The target is the lactose-specific EIIA component of the PTS system from Erysipelotrichales.

Target sequence: MTEETIQEMSFEIIGYAGNAFSYFYEAVEEMMEENKERAKELYNLGKKELTQAHKVQTDLLISEANGEKVNINVILIHAQDHLMTTIMYERIARQMIRILDKEARL

Starting nanobody (VHH), numbered sequentially along the chain: QLQLVESGGGLVQAGGSLRLSCTASGSTSLMGWFRQGPGKEREFVAYILLNDGSTYYADSVKGRFTISRDNAKNTLYLQMNSLKSEDTAVYYCAAHRRDGKNGFVWGKGTRVTVSS

Co-folded model of the target and the binder:
């Protein structure tokens, strides 16, 4: 796997993860404003973006498992940080939406 | 379809400065610069995340190049200072769409030549 390909995949992961993070953040904000339907729509858009980030990450893992040399560079490490942070935030956002939805019913 | 139009390339003396621009035709969430020198692979230069303004630079340009964005003009900039002959390359704008569609696009590139 070329260094160019690894850098491009890293850029894609950062982009998809960043999109997902923004959608999850906005979903929580809409739920704070009691805009339940909009919050659900934004959360689902975030999940779609996160799925795309996982697909790029999976292609990397498959290439390495097939014996291709994957030279780790700083931008790839940075891309992993964005992906892991966004995965964690998705879980937090999901719980926050549940809490806010429960409180609104009171 | 998102389109990226670069400008600002040219011939410049070593030690000089140049500013590249990239105007996007649609909404973006991540924008960045790559470059391809003569006989080399394309390499990462810098990016900016538009949600929080955070930036990241390749080590080879850190301290000399500054990436920025004008949200009102939907335009990405790369300010290149203290230019070296090694910075001679075609510079490509890249962007990721925010709207959940297939989101990664390249511009056509703009040539920068740094003469000794």

All structures and outcomes here are computed predictions, not laboratory measurements.

## Mutant 1: Gly32, Asn51 and Gly100

The starting nanobody, our first reference, receives three swaps: Gly32 to Met, Asn51 to Leu and Gly100 to His. Gly32 grazes the target's Phe11, Asn51 hydrogen-bonds to target Ser22, and the Gly100 backbone bonds to target Glu49.

Predicted binding is far weaker, and the mutant cannot be placed reliably on the target. Leucine cannot make asparagine's hydrogen bond, and replacing either glycine may cause crowding, but these effects cannot be separated.

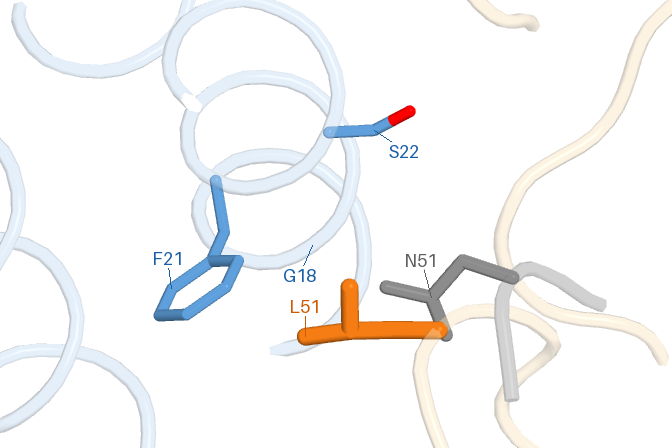
Asn51 to Leu, with the old side chain in gray, the new one in orange, and target Gly18, Phe21 and Ser22 in blue. Here and below, any dashes link polar atoms that lie close in one sampled model; a bond that most other predictions lack is treated as absent in the text.

## Mutant 2: Leu30, Asp99 and Gly100

This mutant combines Leu30 to Glu, Asp99 to Glu and Gly100 to His. Leu30 rests against target Phe11, Ile14 and Gly15. Asp99 skims target Tyr23 and Glu49, the latter also Gly100's partner.

It ranks far lower, with no dependable binding pose. A charge on Leu30's nonpolar patch is a plausible cause, though His100, shared with mutant 1, is also suspect.

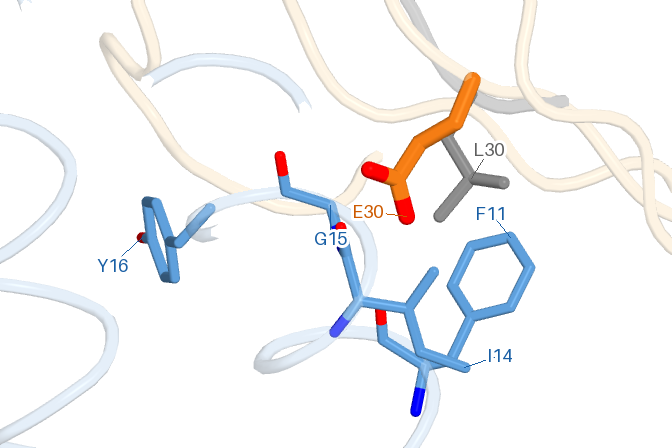
Leu30 to Glu, laid onto the reference pose beside target Phe11, Ile14, Gly15 and Tyr16.

## Mutant 3: Tyr47

The only swap is Tyr47 to His. The tyrosine lies against target Ile14 and His78 and hydrogen-bonds to target His78 and His82.

Predicted affinity is about the same, so the reference stays. Histidine keeps the Ile14 contact and the His78 bond, while losing the His78 packing and the His82 bond. A smaller polar ring apparently does enough of the job.

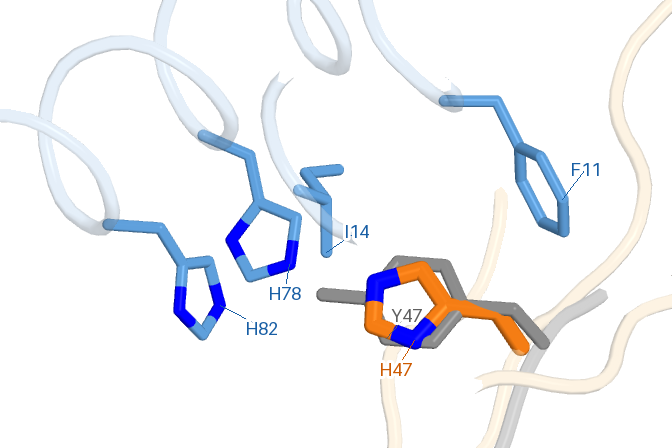
Tyr47 to His among target Phe11, Ile14, His78 and His82.

## Mutant 4: Ser29, Gly32 and Ala94

Here the swaps are Ser29 to Gly, Gly32 to Ile and Ala94 to Arg. Ser29 hydrogen-bonds to target Asn19, while Ala94 and, more faintly, Gly32 touch target Phe11.

The mutant ranks about level with the reference and is not kept. Ile32 settles against Phe11 and Arg94 forms a salt bridge with target Glu8, but position 29 loses its bond and the binder's Leu30 no longer packs against Phe11. Gains and losses may cancel.

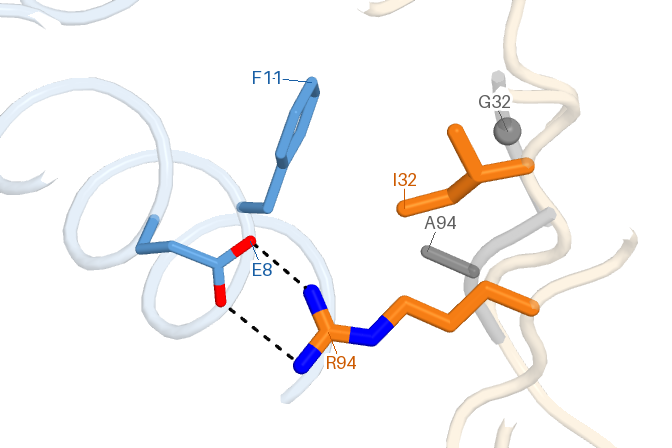
Ala94 to Arg and Gly32 to Ile, with target Glu8 and Phe11.

## Mutant 5: Gly32

Gly32 to Leu adds a side chain where the binder only brushes target Phe11.

The result is expected to be a far weaker binder, and no convincing complex emerges. Size alone is an unlikely explanation, since the equally large isoleucine is tolerated in mutant 4. Side-chain shape may matter, or that mutant's other swaps may compensate.

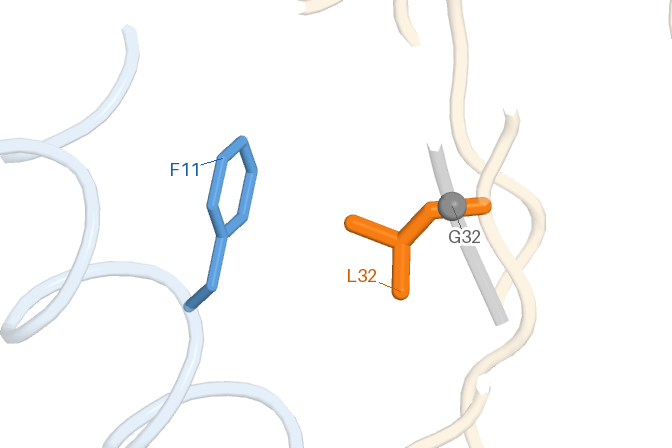
Gly32 to Leu next to target Phe11.

## Mutant 6: Leu30

Leu30 to Ile shifts a branch in the side chain that covers target Phe11, Ile14 and Gly15.

Predicted binding is weaker, and the pose becomes uncertain. Both residues are hydrophobic and equal in size, so this site probably prefers leucine's shape, which branches farther from the backbone.

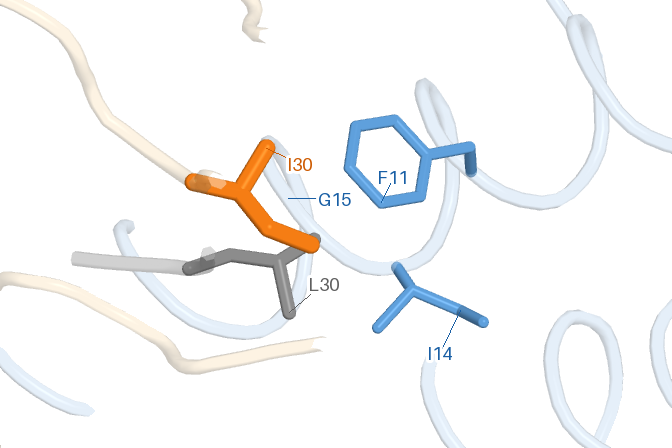
Leu30 to Ile, with target Phe11, Ile14 and Gly15.

## Mutant 7: Phe104

Phe104 to Ala removes an aromatic ring that sits against target Phe11 and Glu12.

Predicted affinity is far higher, and this mutant becomes the reference. Alanine still reaches Phe11. Elsewhere, the binder's Phe34 gains contact with target Gln7, and its Arg98 backbone bonds to target Asn19. The ring may have kept neighboring residues from seating properly, a reminder that a contact is not always a benefit.

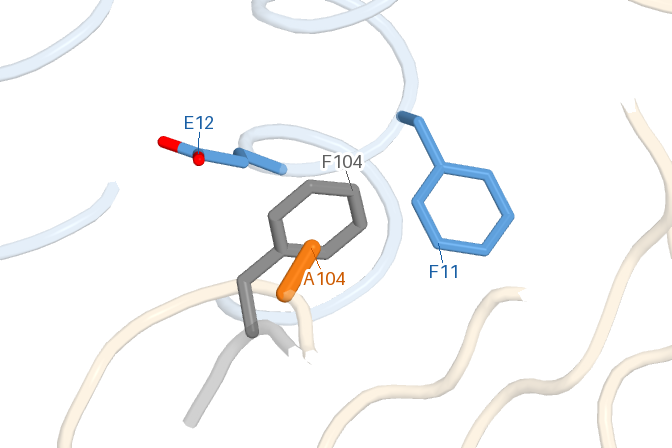
Phe104 to Ala beside target Phe11 and Glu12.

## Mutant 8: Ser29, Tyr56 and Arg98

With Ala104 in place, the swaps are Ser29 to Ala, Tyr56 to His and Arg98 to Ala. Ser29 bonds to target Asn19, and Tyr56 leans on target Ile75 and His78. Arg98 makes a salt bridge with target Glu26 and backbone bonds to target Asn19 and Tyr23.

This combination underperforms by a wide margin in silico. Both alanines lose their predecessors' bonds. His56 leaves Ile75 and bonds to His78, which the binder's Tyr47 lets go. The missing salt bridge is a likely contributor, though only one of several losses.

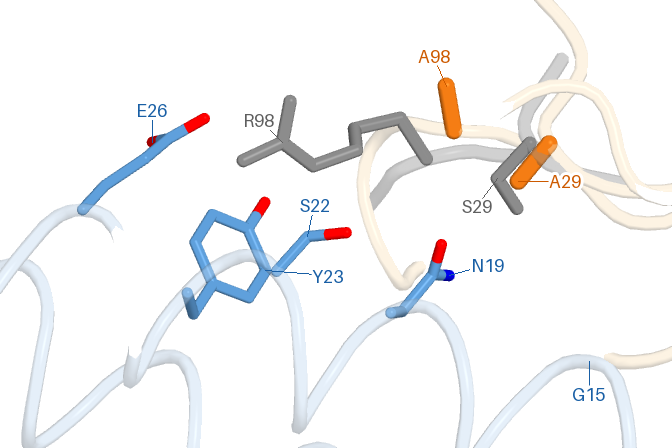
Arg98 to Ala and Ser29 to Ala, with target Gly15, Asn19, Ser22, Tyr23 and Glu26.

## Mutant 9: His96 and Arg97

Two neighbors change together: His96 to Leu and Arg97 to His. His96 lies over target Gly15 and Tyr16, and the Arg97 backbone bonds to target Asn19.

The pair ranks far lower. Both positions keep those contacts, and although the binder's Glu41 loses a bond to the backbone of target Glu4, some packing is gained elsewhere. The contacts do not explain so large a drop.

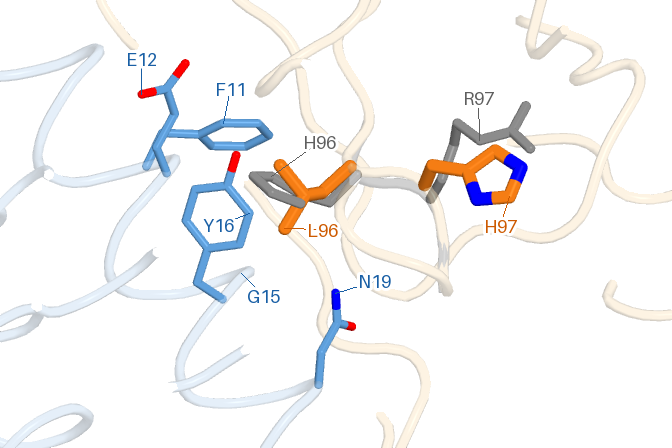
His96 to Leu and Arg97 to His, with target Phe11, Glu12, Gly15, Tyr16 and Asn19.

## Mutant 10: Leu49 and His96

This time His96 to Leu is paired with Leu49 to Asn. His96 covers target Gly15 and Tyr16, while Leu49 makes only glancing contact with target Ile14 and His82.

Predicted binding is stronger, and both swaps join the reference. Leu96 extends its packing to target Phe11 and Glu12, and Asn49 just reaches target Gly18. The binder's Asn51 trades its bond to target Ser22 for bonds to target Asn19 and the Gly18 backbone. Either swap could be responsible. The contrast with mutant 9 suggests that His97 was the trouble there.

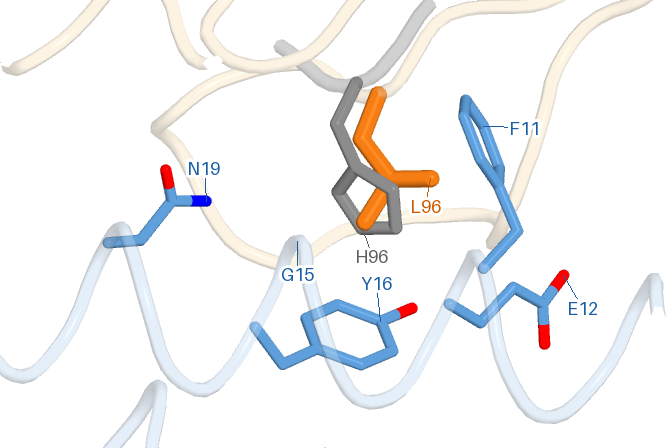
His96 to Leu, with target Phe11, Glu12, Gly15, Tyr16 and Asn19.

## Mutant 11: Asn51 and Gly103

Next come Asn51 to Phe and Gly103 to Thr. Asn51 bonds to target Gly18 and Asn19 and touches target Ser22, while the Gly103 backbone bonds to target Tyr16.

Predicted affinity hardly moves, and the reference stands. Those hydrogen bonds disappear, but Phe51 spreads across target Ser22, Tyr25 and Glu26. New packing may offset the lost polar contacts.

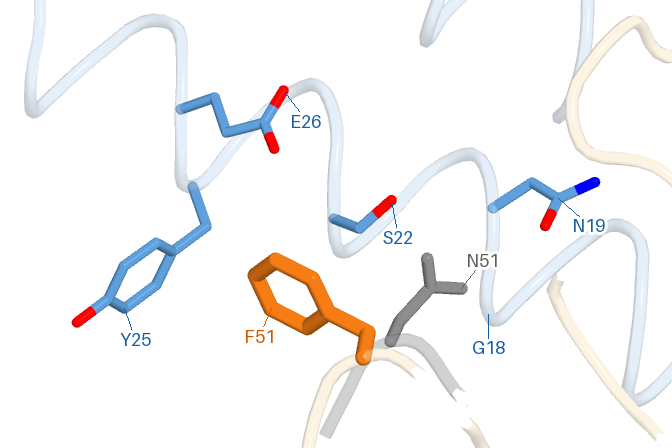
Asn51 to Phe, with target Gly18, Asn19, Ser22, Tyr25 and Glu26.

## Mutant 12: Met31, Gly100 and Asn102

The swaps are Met31 to Glu, Gly100 to Ser and Asn102 to Asp. Met31 and Asn102 lightly touch target Phe11 and Tyr16, respectively, and the Gly100 backbone bonds to target Glu49.

This mutant outperforms the reference in silico and replaces it. The new residues make little contact themselves, but the binder's Asp99 now hydrogen-bonds to target Tyr23 and its Lys101 meets target Gln52. The loop may settle more favorably, even though Asp99 approaches the similarly charged Glu49. No single swap can take the credit.

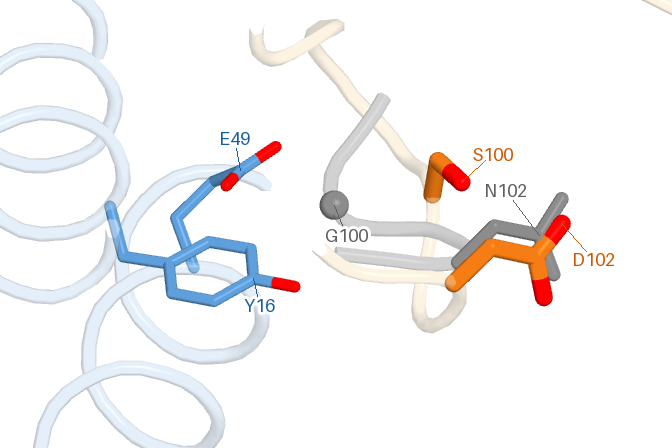
Gly100 to Ser and Asn102 to Asp, with target Tyr16 and Glu49.

## Mutant 13: Leu96

Leu96 to Glu puts a charge on the side chain lying over target Gly15 and Tyr16.

Predicted binding is far weaker, with no trustworthy pose. Histidine and leucine both fit here, so the likely problem is burying a negative charge, especially near target Glu12.

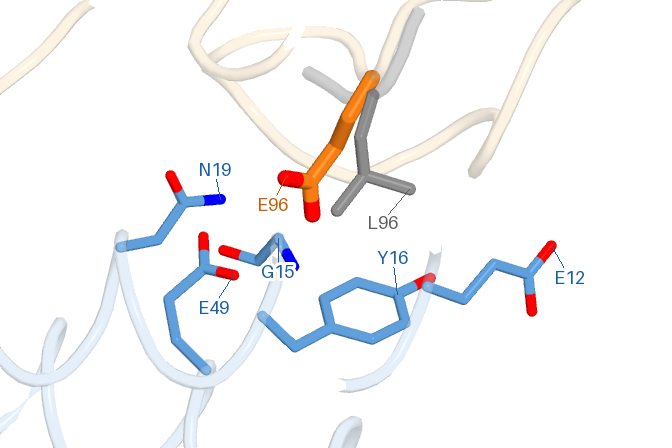
Leu96 to Glu, laid onto the reference pose beside target Glu12, Gly15, Tyr16, Asn19 and Glu49.

## Mutant 14: Tyr47 and Arg97

This mutant carries Tyr47 to Ile and Arg97 to Asn. Tyr47 now contacts target Phe11, Ile14 and His78, with a hydrogen bond to the histidine. Arg97 bonds through its backbone to target Asn19.

It is expected to be a much weaker binder. Ile47 keeps the hydrophobic contacts but loses His78. Asn97 keeps its backbone bond, yet the same loop loses contacts with target Glu49 and Gln52. Losing His78 or disturbing the loop could each account for the result.

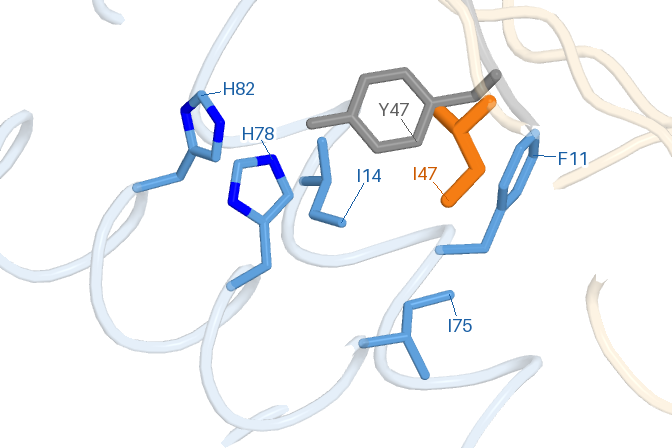
Tyr47 to Ile, with target Phe11, Ile14, Ile75, His78 and His82.

## Mutant 15: Ala94

Ala94 to Tyr replaces a methyl group touching target Phe11 with an aromatic side chain.

Predicted affinity is far lower, and the complex cannot be modelled with confidence. Arginine is tolerated here in mutant 4, alongside other swaps, so a flexible chain may find room where a rigid ring cannot.

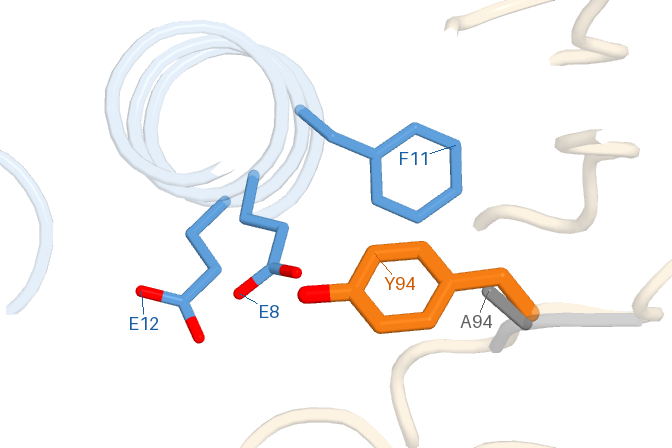
Ala94 to Tyr, with target Glu8, Phe11 and Glu12.

## Mutant 16: Asp102

Asp102 to Gln removes the charge from a residue that only skirts target Tyr16.

Predicted binding is essentially unchanged, and Asp102 stays. Glutamine makes equally faint contact, suggesting that the charge here matters little.

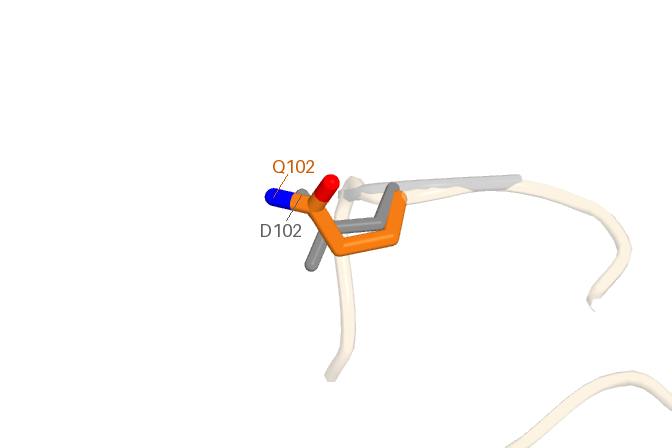
Asp102 to Gln, with no target residue close enough to be drawn.

## The overall result

Mutant 12 is the best design of the series, ranking far above the start with a confidently predicted interface. It carries Met31 to Glu, Leu49 to Asn, His96 to Leu, Gly100 to Ser, Asn102 to Asp and Phe104 to Ala.

Final sequence: QLQLVESGGGLVQAGGSLRLSCTASGSTSLEGWFRQGPGKEREFVAYINLNDGSTYYADSVKGRFTISRDNAKNTLYLQMNSLKSEDTAVYYCAALRRDSKDGAVWGKGTRVTVSS

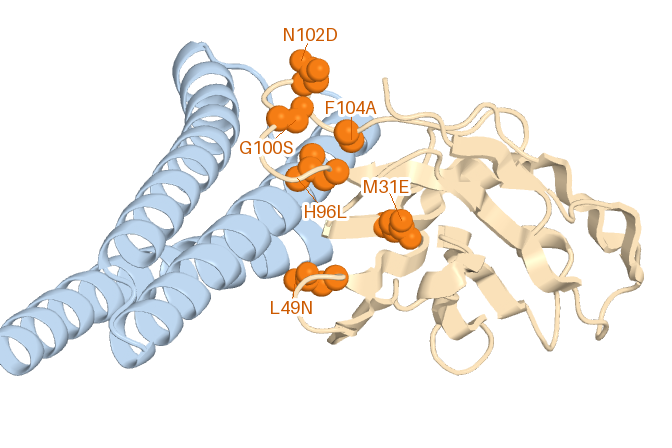
The final complex, with the target in pale blue, the binder in pale orange and the side chains that differ from the start as orange spheres.

## What this target wants

The predictions favor a closely fitted nonpolar surface around target Phe11, Ile14, Gly15 and Tyr16. The binder supplies it with Leu30, Phe34, Ala94, Leu96 and Ala104. A small residue at 104 has the clearest support, since alanine there is the only swap that strengthens predicted binding when tested alone.

Around that center, the predictions favor polar partners. A ring that can hydrogen-bond, tyrosine or histidine, suits binder position 47 opposite target His78. The binder's Ser29, Asn51 and Arg97 backbone engage target Asn19, while its Arg42 pairs with target Glu4 and Glu8 and its Arg98 with target Glu26. Binder positions 51 and 102 appear to allow some variety.

The changes to avoid in the binder are negative charge at 96 and probably 30, isoleucine at 30, leucine at 32 and tyrosine at 94. Replacing Arg97 or Arg98, or putting histidine at 100, also accompanies much weaker predicted binding, though always alongside other swaps.